The target is a DUF488 family protein from Bacteroidales, and the starting design is a 113-residue nanobody, numbered sequentially rather than by an antibody scheme.

Target: MCTIKLKRAYDAPEATDGFRIFVEMIWPRGLSHARFHYNLWEKAIAPSSELREWFHSDPSSRWPEFEERYKAELQQSRLFAKFKELVMQRPVVTLLYASRDRGRNNATVIYETLTAPALQTE

Starting design: QVQLQESGGGLVQAGGSLRLSCAASGNDYEFLRMGWYRQAPGKEREFVAAIKWSGTTKYADSVKGRFTISRDNAKNTVYLQMNSLKPEDTAVYYCASNYQRYWGQGTQVTVSS

All structures and outcomes here are a model's predictions, plausible but untested by measurement.

In the binder's CDR1, Y29 lies against target K5, L6 and Y111, E30 hydrogen bonds to Y111, L32 rests on G103, T108 and E112, and R33 hydrogen bonds to the E122 backbone. Framework Y37 and F47 also meet target E122. In CDR2, K52 forms salt bridges with target E67 and E68, and W53 touches G103. In CDR3, Y99 sits on target P117.

## Round 1: Y29F

The swap is Y29F; predicted target binding is greatly diminished. Tyrosine spans the target's strand residues K5 and L6 and helical Y111, whereas with phenylalanine the model cannot place the binder reliably. Only the hydroxyl is removed, so it appears to matter, although the contacts show no partner for it.

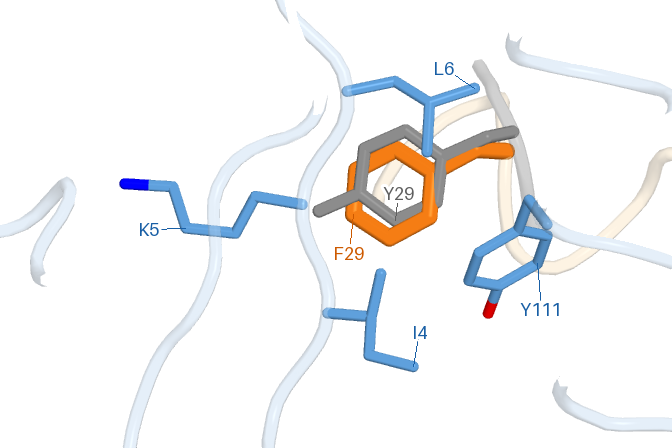
Y29F beside target I4, K5, L6 and Y111, with the old side chain gray, the new one orange and target residues blue. The close-ups each come from a single predicted structure, whose polar contacts are dashed; a bond that most other predictions lack is treated as absent in the text.

## Round 2: S54M

Relative to the parent sequence, S54M makes the predicted interaction much weaker. The CDR2 serine only grazes target W63 and R104, and the variant has no dependable pose. Methionine may be too long for this spot.

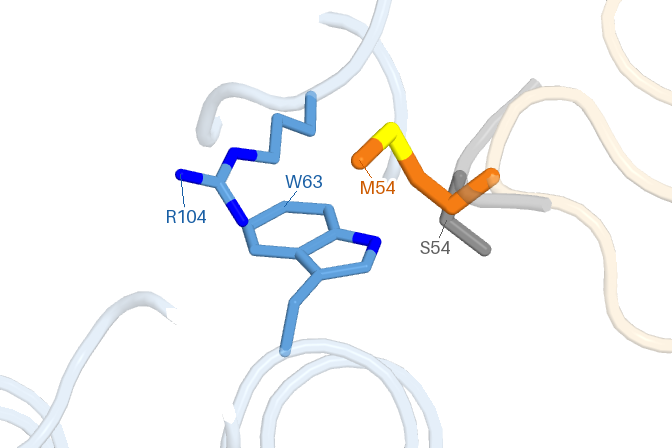
S54M near target W63 and R104.

## Round 3: L32E

For L32E, the model expects binding to fall. Leucine covers target G103, T108 and E112; with glutamate, the binder's placement becomes uncertain. A negative charge beside E112 is probably a poor substitute for nonpolar packing.

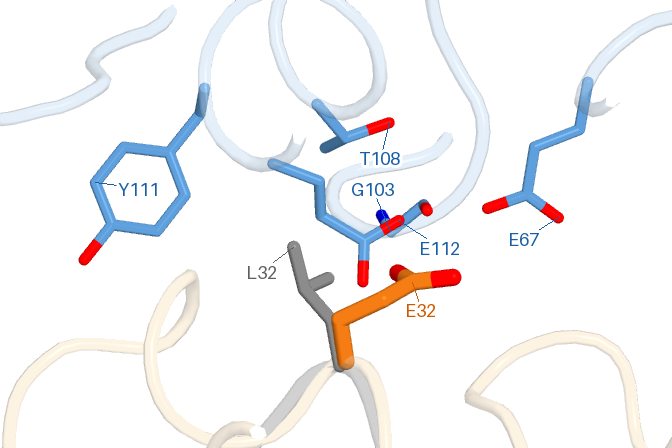
L32E, laid onto the earlier design's pose, with target E67, G103, T108, Y111 and E112.

## Round 4: R33N

Carrying R33N, the binder forms a far weaker predicted interaction than the parent sequence does. Arginine hydrogen bonds to the target's E122 backbone, and no convincing complex emerges without it. Asparagine may lack the reach, the charge or both.

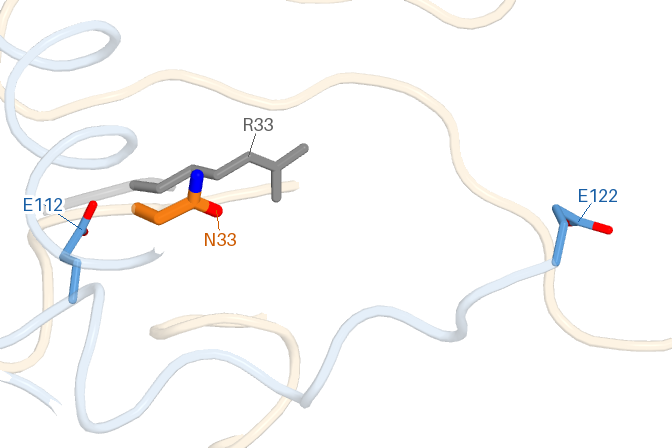
R33N with target E112 and E122.

## Round 5: Y99F

The swap is Y99F; modelled binding is enhanced. The ring keeps target P117 and adds A116, a nonpolar pair that plausibly suits phenylalanine. Elsewhere, binder R33 gains packing and a salt bridge with target E112 while nearing the positive K71, and binder Y37 loses its hydrogen bond to the E122 backbone. Y99F joins the parent sequence.

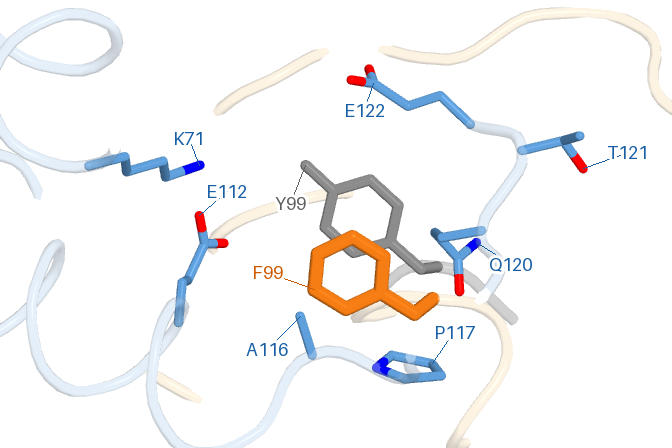
Y99F with target A116 and P117, along with K71, E112 and E122.

## Round 6: Q100E

Compared with the parent sequence, Q100E weakens the computed interaction. This CDR3 position brushes target T121 as glutamine and Q120 as glutamate. Such faint contacts do not explain the loss, and Q100 stays.

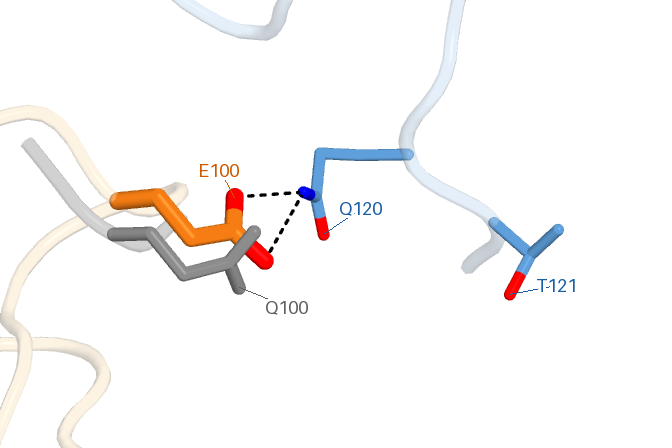
Q100E near target Q120 and T121.

## Round 7: R33I

For R33I, the model expects binding to fall steeply. Arginine lies against target E112 and pairs with its charge, despite having K71 nearby. Isoleucine cannot make that salt bridge, which may be why the variant finds no settled pose.

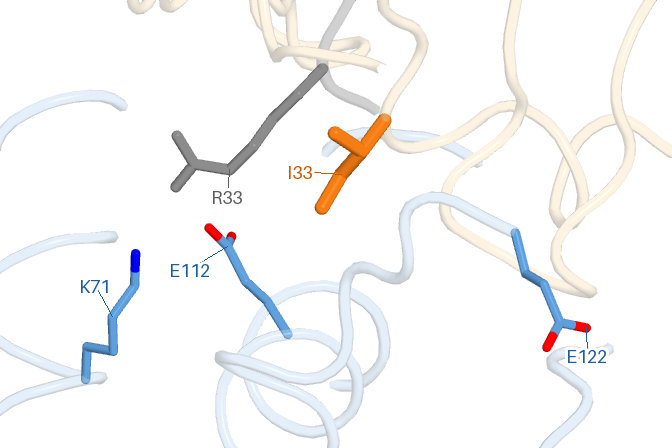
R33I with target K71, E112 and E122.

## Round 8: Y29F

Carrying Y29F, now alongside F99, the binder is predicted to hold the target far more weakly than the parent sequence does. Packing against target K5, L6 and Y111 again gives way to an uncertain pose. The gain in CDR3 apparently cannot cover for the missing hydroxyl.

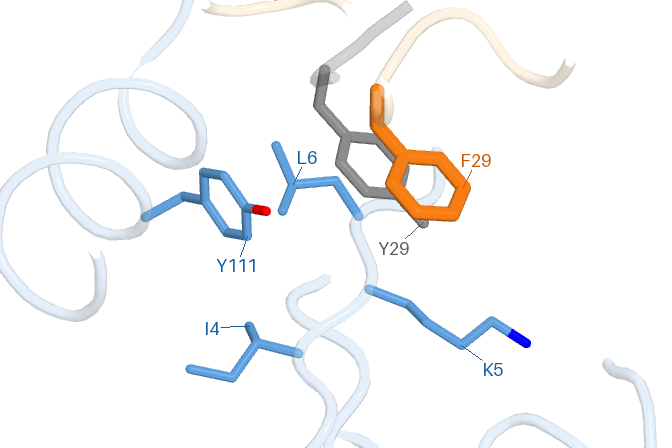
Y29F beside target I4, K5, L6 and Y111.

## Round 9: R33L

The swap is R33L; predicted binding is sharply diminished. Leucine removes the charge that pairs with target E112, and the binder no longer docks reliably. With asparagine and isoleucine also faring badly, the likely requirement is a long, positive side chain.

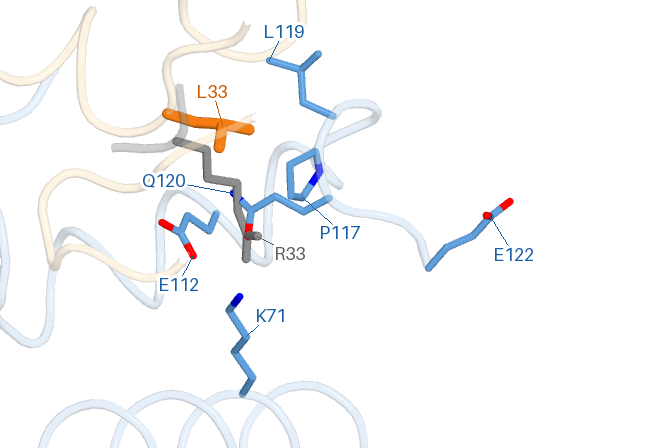
R33L among target K71, E112, P117, L119, Q120 and E122.

## Round 10: N98G

Relative to the parent sequence, N98G makes the modelled interaction stronger. Asparagine only skims target Y111 and glycine makes no lasting contact, but the neighbouring binder F99 gains packing against target E112. Glycine's backbone freedom may let CDR3 seat that ring better. N98G is carried forward.

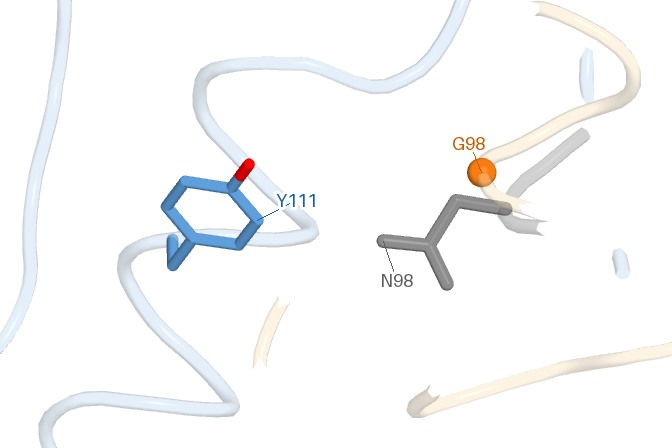
N98G near target Y111.

## Round 11: Y29W

For Y29W, the model expects binding to rise. Tryptophan meets the same target residues as tyrosine: K5, L6 and Y111. Its larger ring may cover them more fully. Like tyrosine, and unlike phenylalanine, it can also donate a hydrogen bond, which could account for the pattern here. Y29W enters the parent sequence.

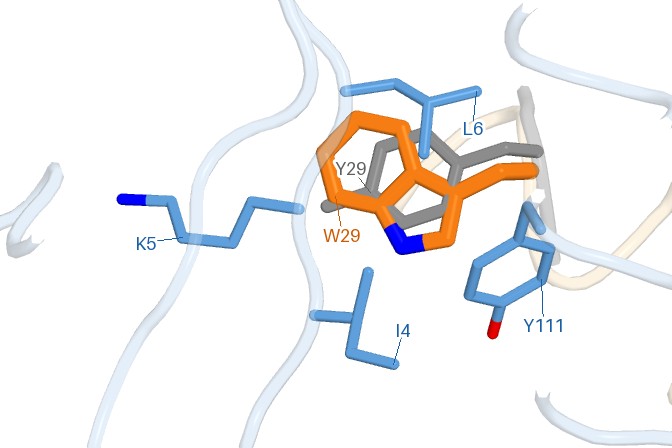
Y29W beside target I4, K5, L6 and Y111.

## Round 12: T56P

Carrying T56P, the binder forms a weaker predicted interaction than the parent sequence does. Threonine lightly touches target P64, while proline has no steady partner. So little contact is lost that the cause may lie in proline constraining the CDR2 backbone.

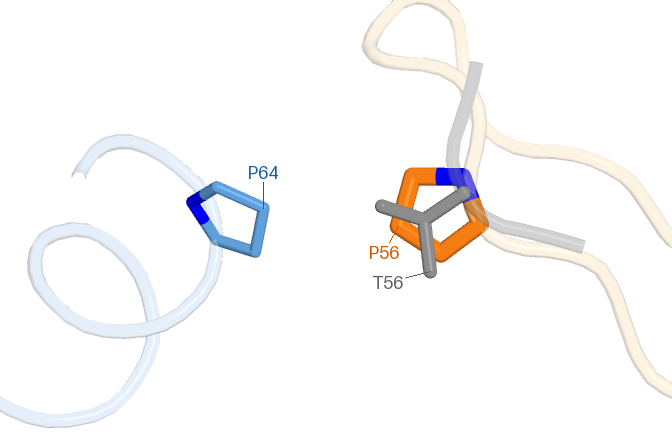
T56P near target P64.

## Round 13: F99R

The swap is F99R; computed binding is greatly diminished. Phenylalanine rests on target E112, A116, P117 and Q120. Arginine keeps A116 and P117 and makes a salt bridge and a backbone hydrogen bond with E112, but it comes close to the positive K71, and binder F47 loses target E122. The new polar bonds seemingly cannot repay the lost ring and added repulsion.

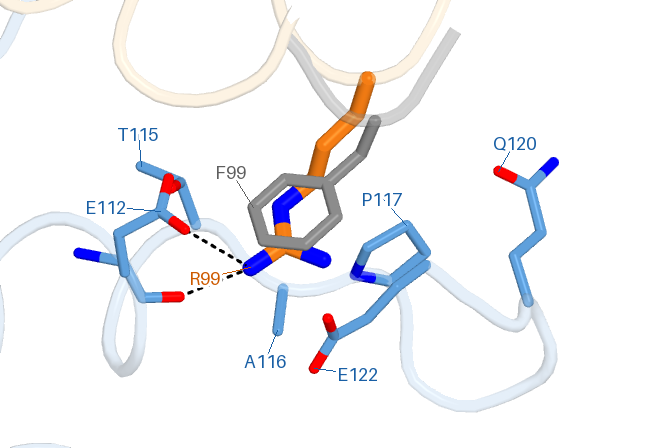
F99R with target E112, T115, A116, P117, Q120 and E122.

## Round 14: D28W

Against the parent sequence, D28W strengthens the predicted interaction. The CDR1 aspartate touches target R102 and forms a salt bridge with it. Tryptophan still lies against R102, hydrogen bonds to its backbone and reaches the strand residues L6 and Y97, while binder R33 loses its packing against target E112. The broader contact probably outweighs the lost charge pair with R102. D28W is kept.

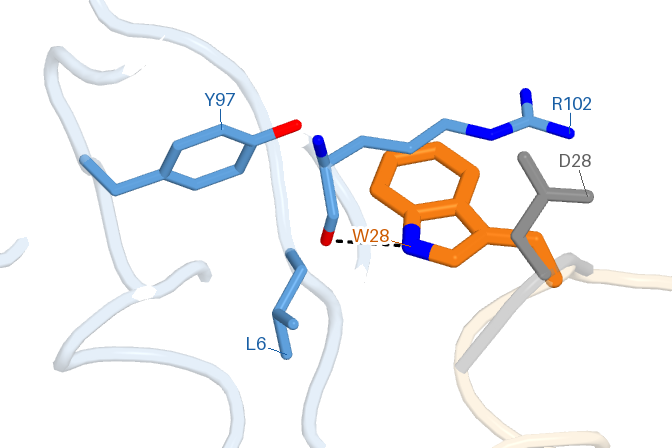
D28W with target L6, Y97 and R102.

## Round 15: K52R

For K52R, the model expects binding to hold. Lysine at this stage pairs with target E67 alone. Arginine pairs with both E67 and E68 but also approaches K71, so attraction and repulsion may cancel. The parent sequence retains K52.

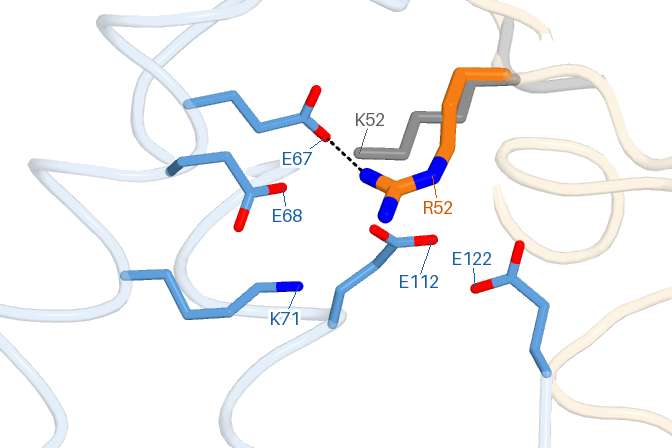
K52R with target E67, E68, K71, E112 and E122.

## Round 16: F99S

Carrying F99S, the binder has a far weaker modelled interaction than the parent sequence. The ring spans target E112, T115, A116, P117 and Q120, whereas serine scarcely reaches T115 and P117. Binder R101 also loses its hydrogen bond to the T115 backbone. Serine appears too small to cover this surface.

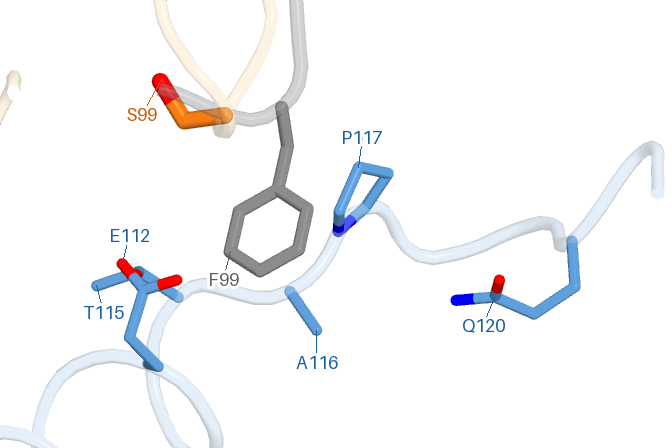
F99S with target E112, T115, A116, P117 and Q120.

## Round 17: L32E

The swap is L32E, on the updated parent sequence; predicted binding is severely diminished. Leucine now sits against T108, Y111 and E112 on the target helix, and glutamate again leaves the pose unresolved. As in round 3, a carboxylate beside E112 is the likely problem.

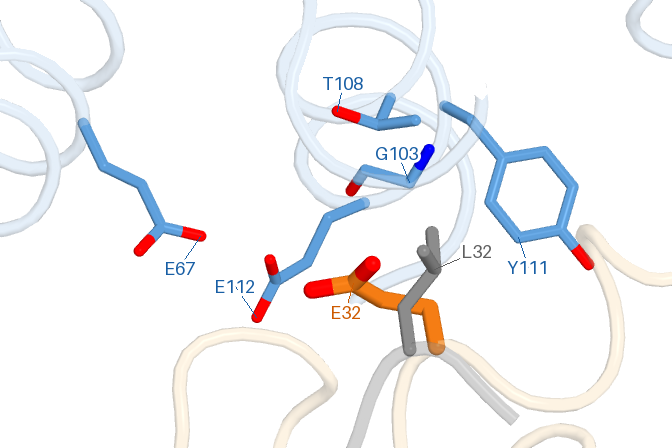
L32E with target E67, G103, T108, Y111 and E112.

## Round 18: W29Y

Relative to the parent sequence, the reversion W29Y makes the predicted interaction neither stronger nor weaker. Tryptophan by now hydrogen bonds to the target's I4 backbone; tyrosine lacks that bond but keeps K5, L6 and Y111. Tryptophan's earlier advantage may matter less with binder W28 alongside, though the contacts do not settle this. W29 stays.

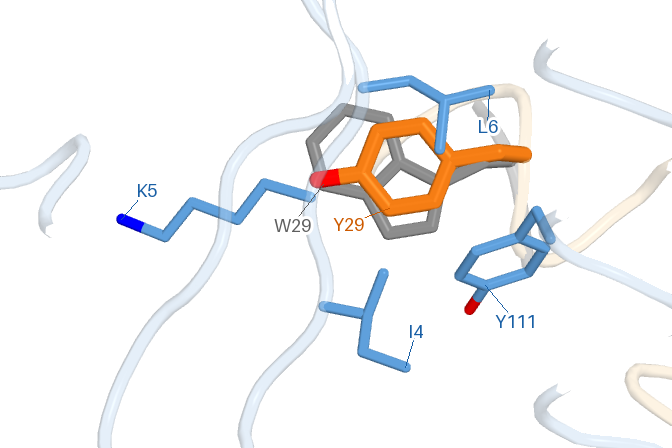
W29Y beside target I4, K5, L6 and Y111.

## The resulting design

The best design combines D28W, Y29W, N98G and Y99F. Its interface is modelled with confidence, and it is predicted to bind far better than the starting design.

Final sequence: QVQLQESGGGLVQAGGSLRLSCAASGNWWEFLRMGWYRQAPGKEREFVAAIKWSGTTKYADSVKGRFTISRDNAKNTVYLQMNSLKPEDTAVYYCASGFQRYWGQGTQVTVSS

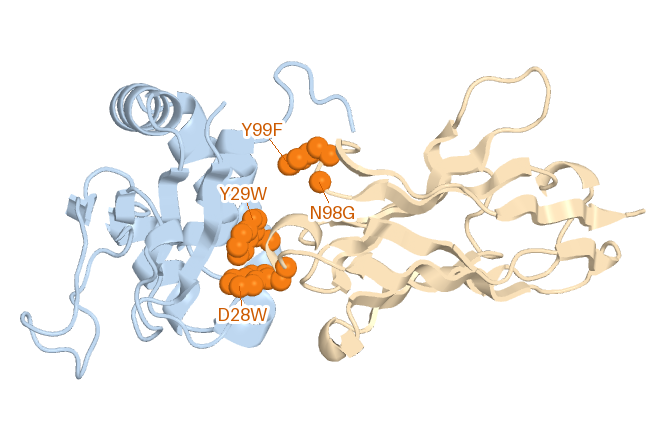
The whole final complex, with the target pale blue, the binder pale orange and side chains that differ from the start as orange spheres.

## What this target wants

The predictions favor an interface carried by CDR1 and CDR3. In CDR1, that means tryptophan at 28 against target L6, Y97 and R102, and tryptophan or tyrosine at 29 over K5, L6 and Y111. It also means nonpolar leucine at 32 on the target helix and long, positive arginine at 33 paired with E112. In CDR3, they favor phenylalanine at 99 across the target surface around A116 and P117, with glycine before it at 98. In CDR2, either lysine or arginine at 52 suits target E67.

The swaps to avoid, on these predictions, are phenylalanine at binder position 29, glutamate at 32 or 100, neutral replacements for R33, and arginine or serine at 99. Light contact does not make a position free to change, since methionine at 54 and proline at 56 both lower predicted binding.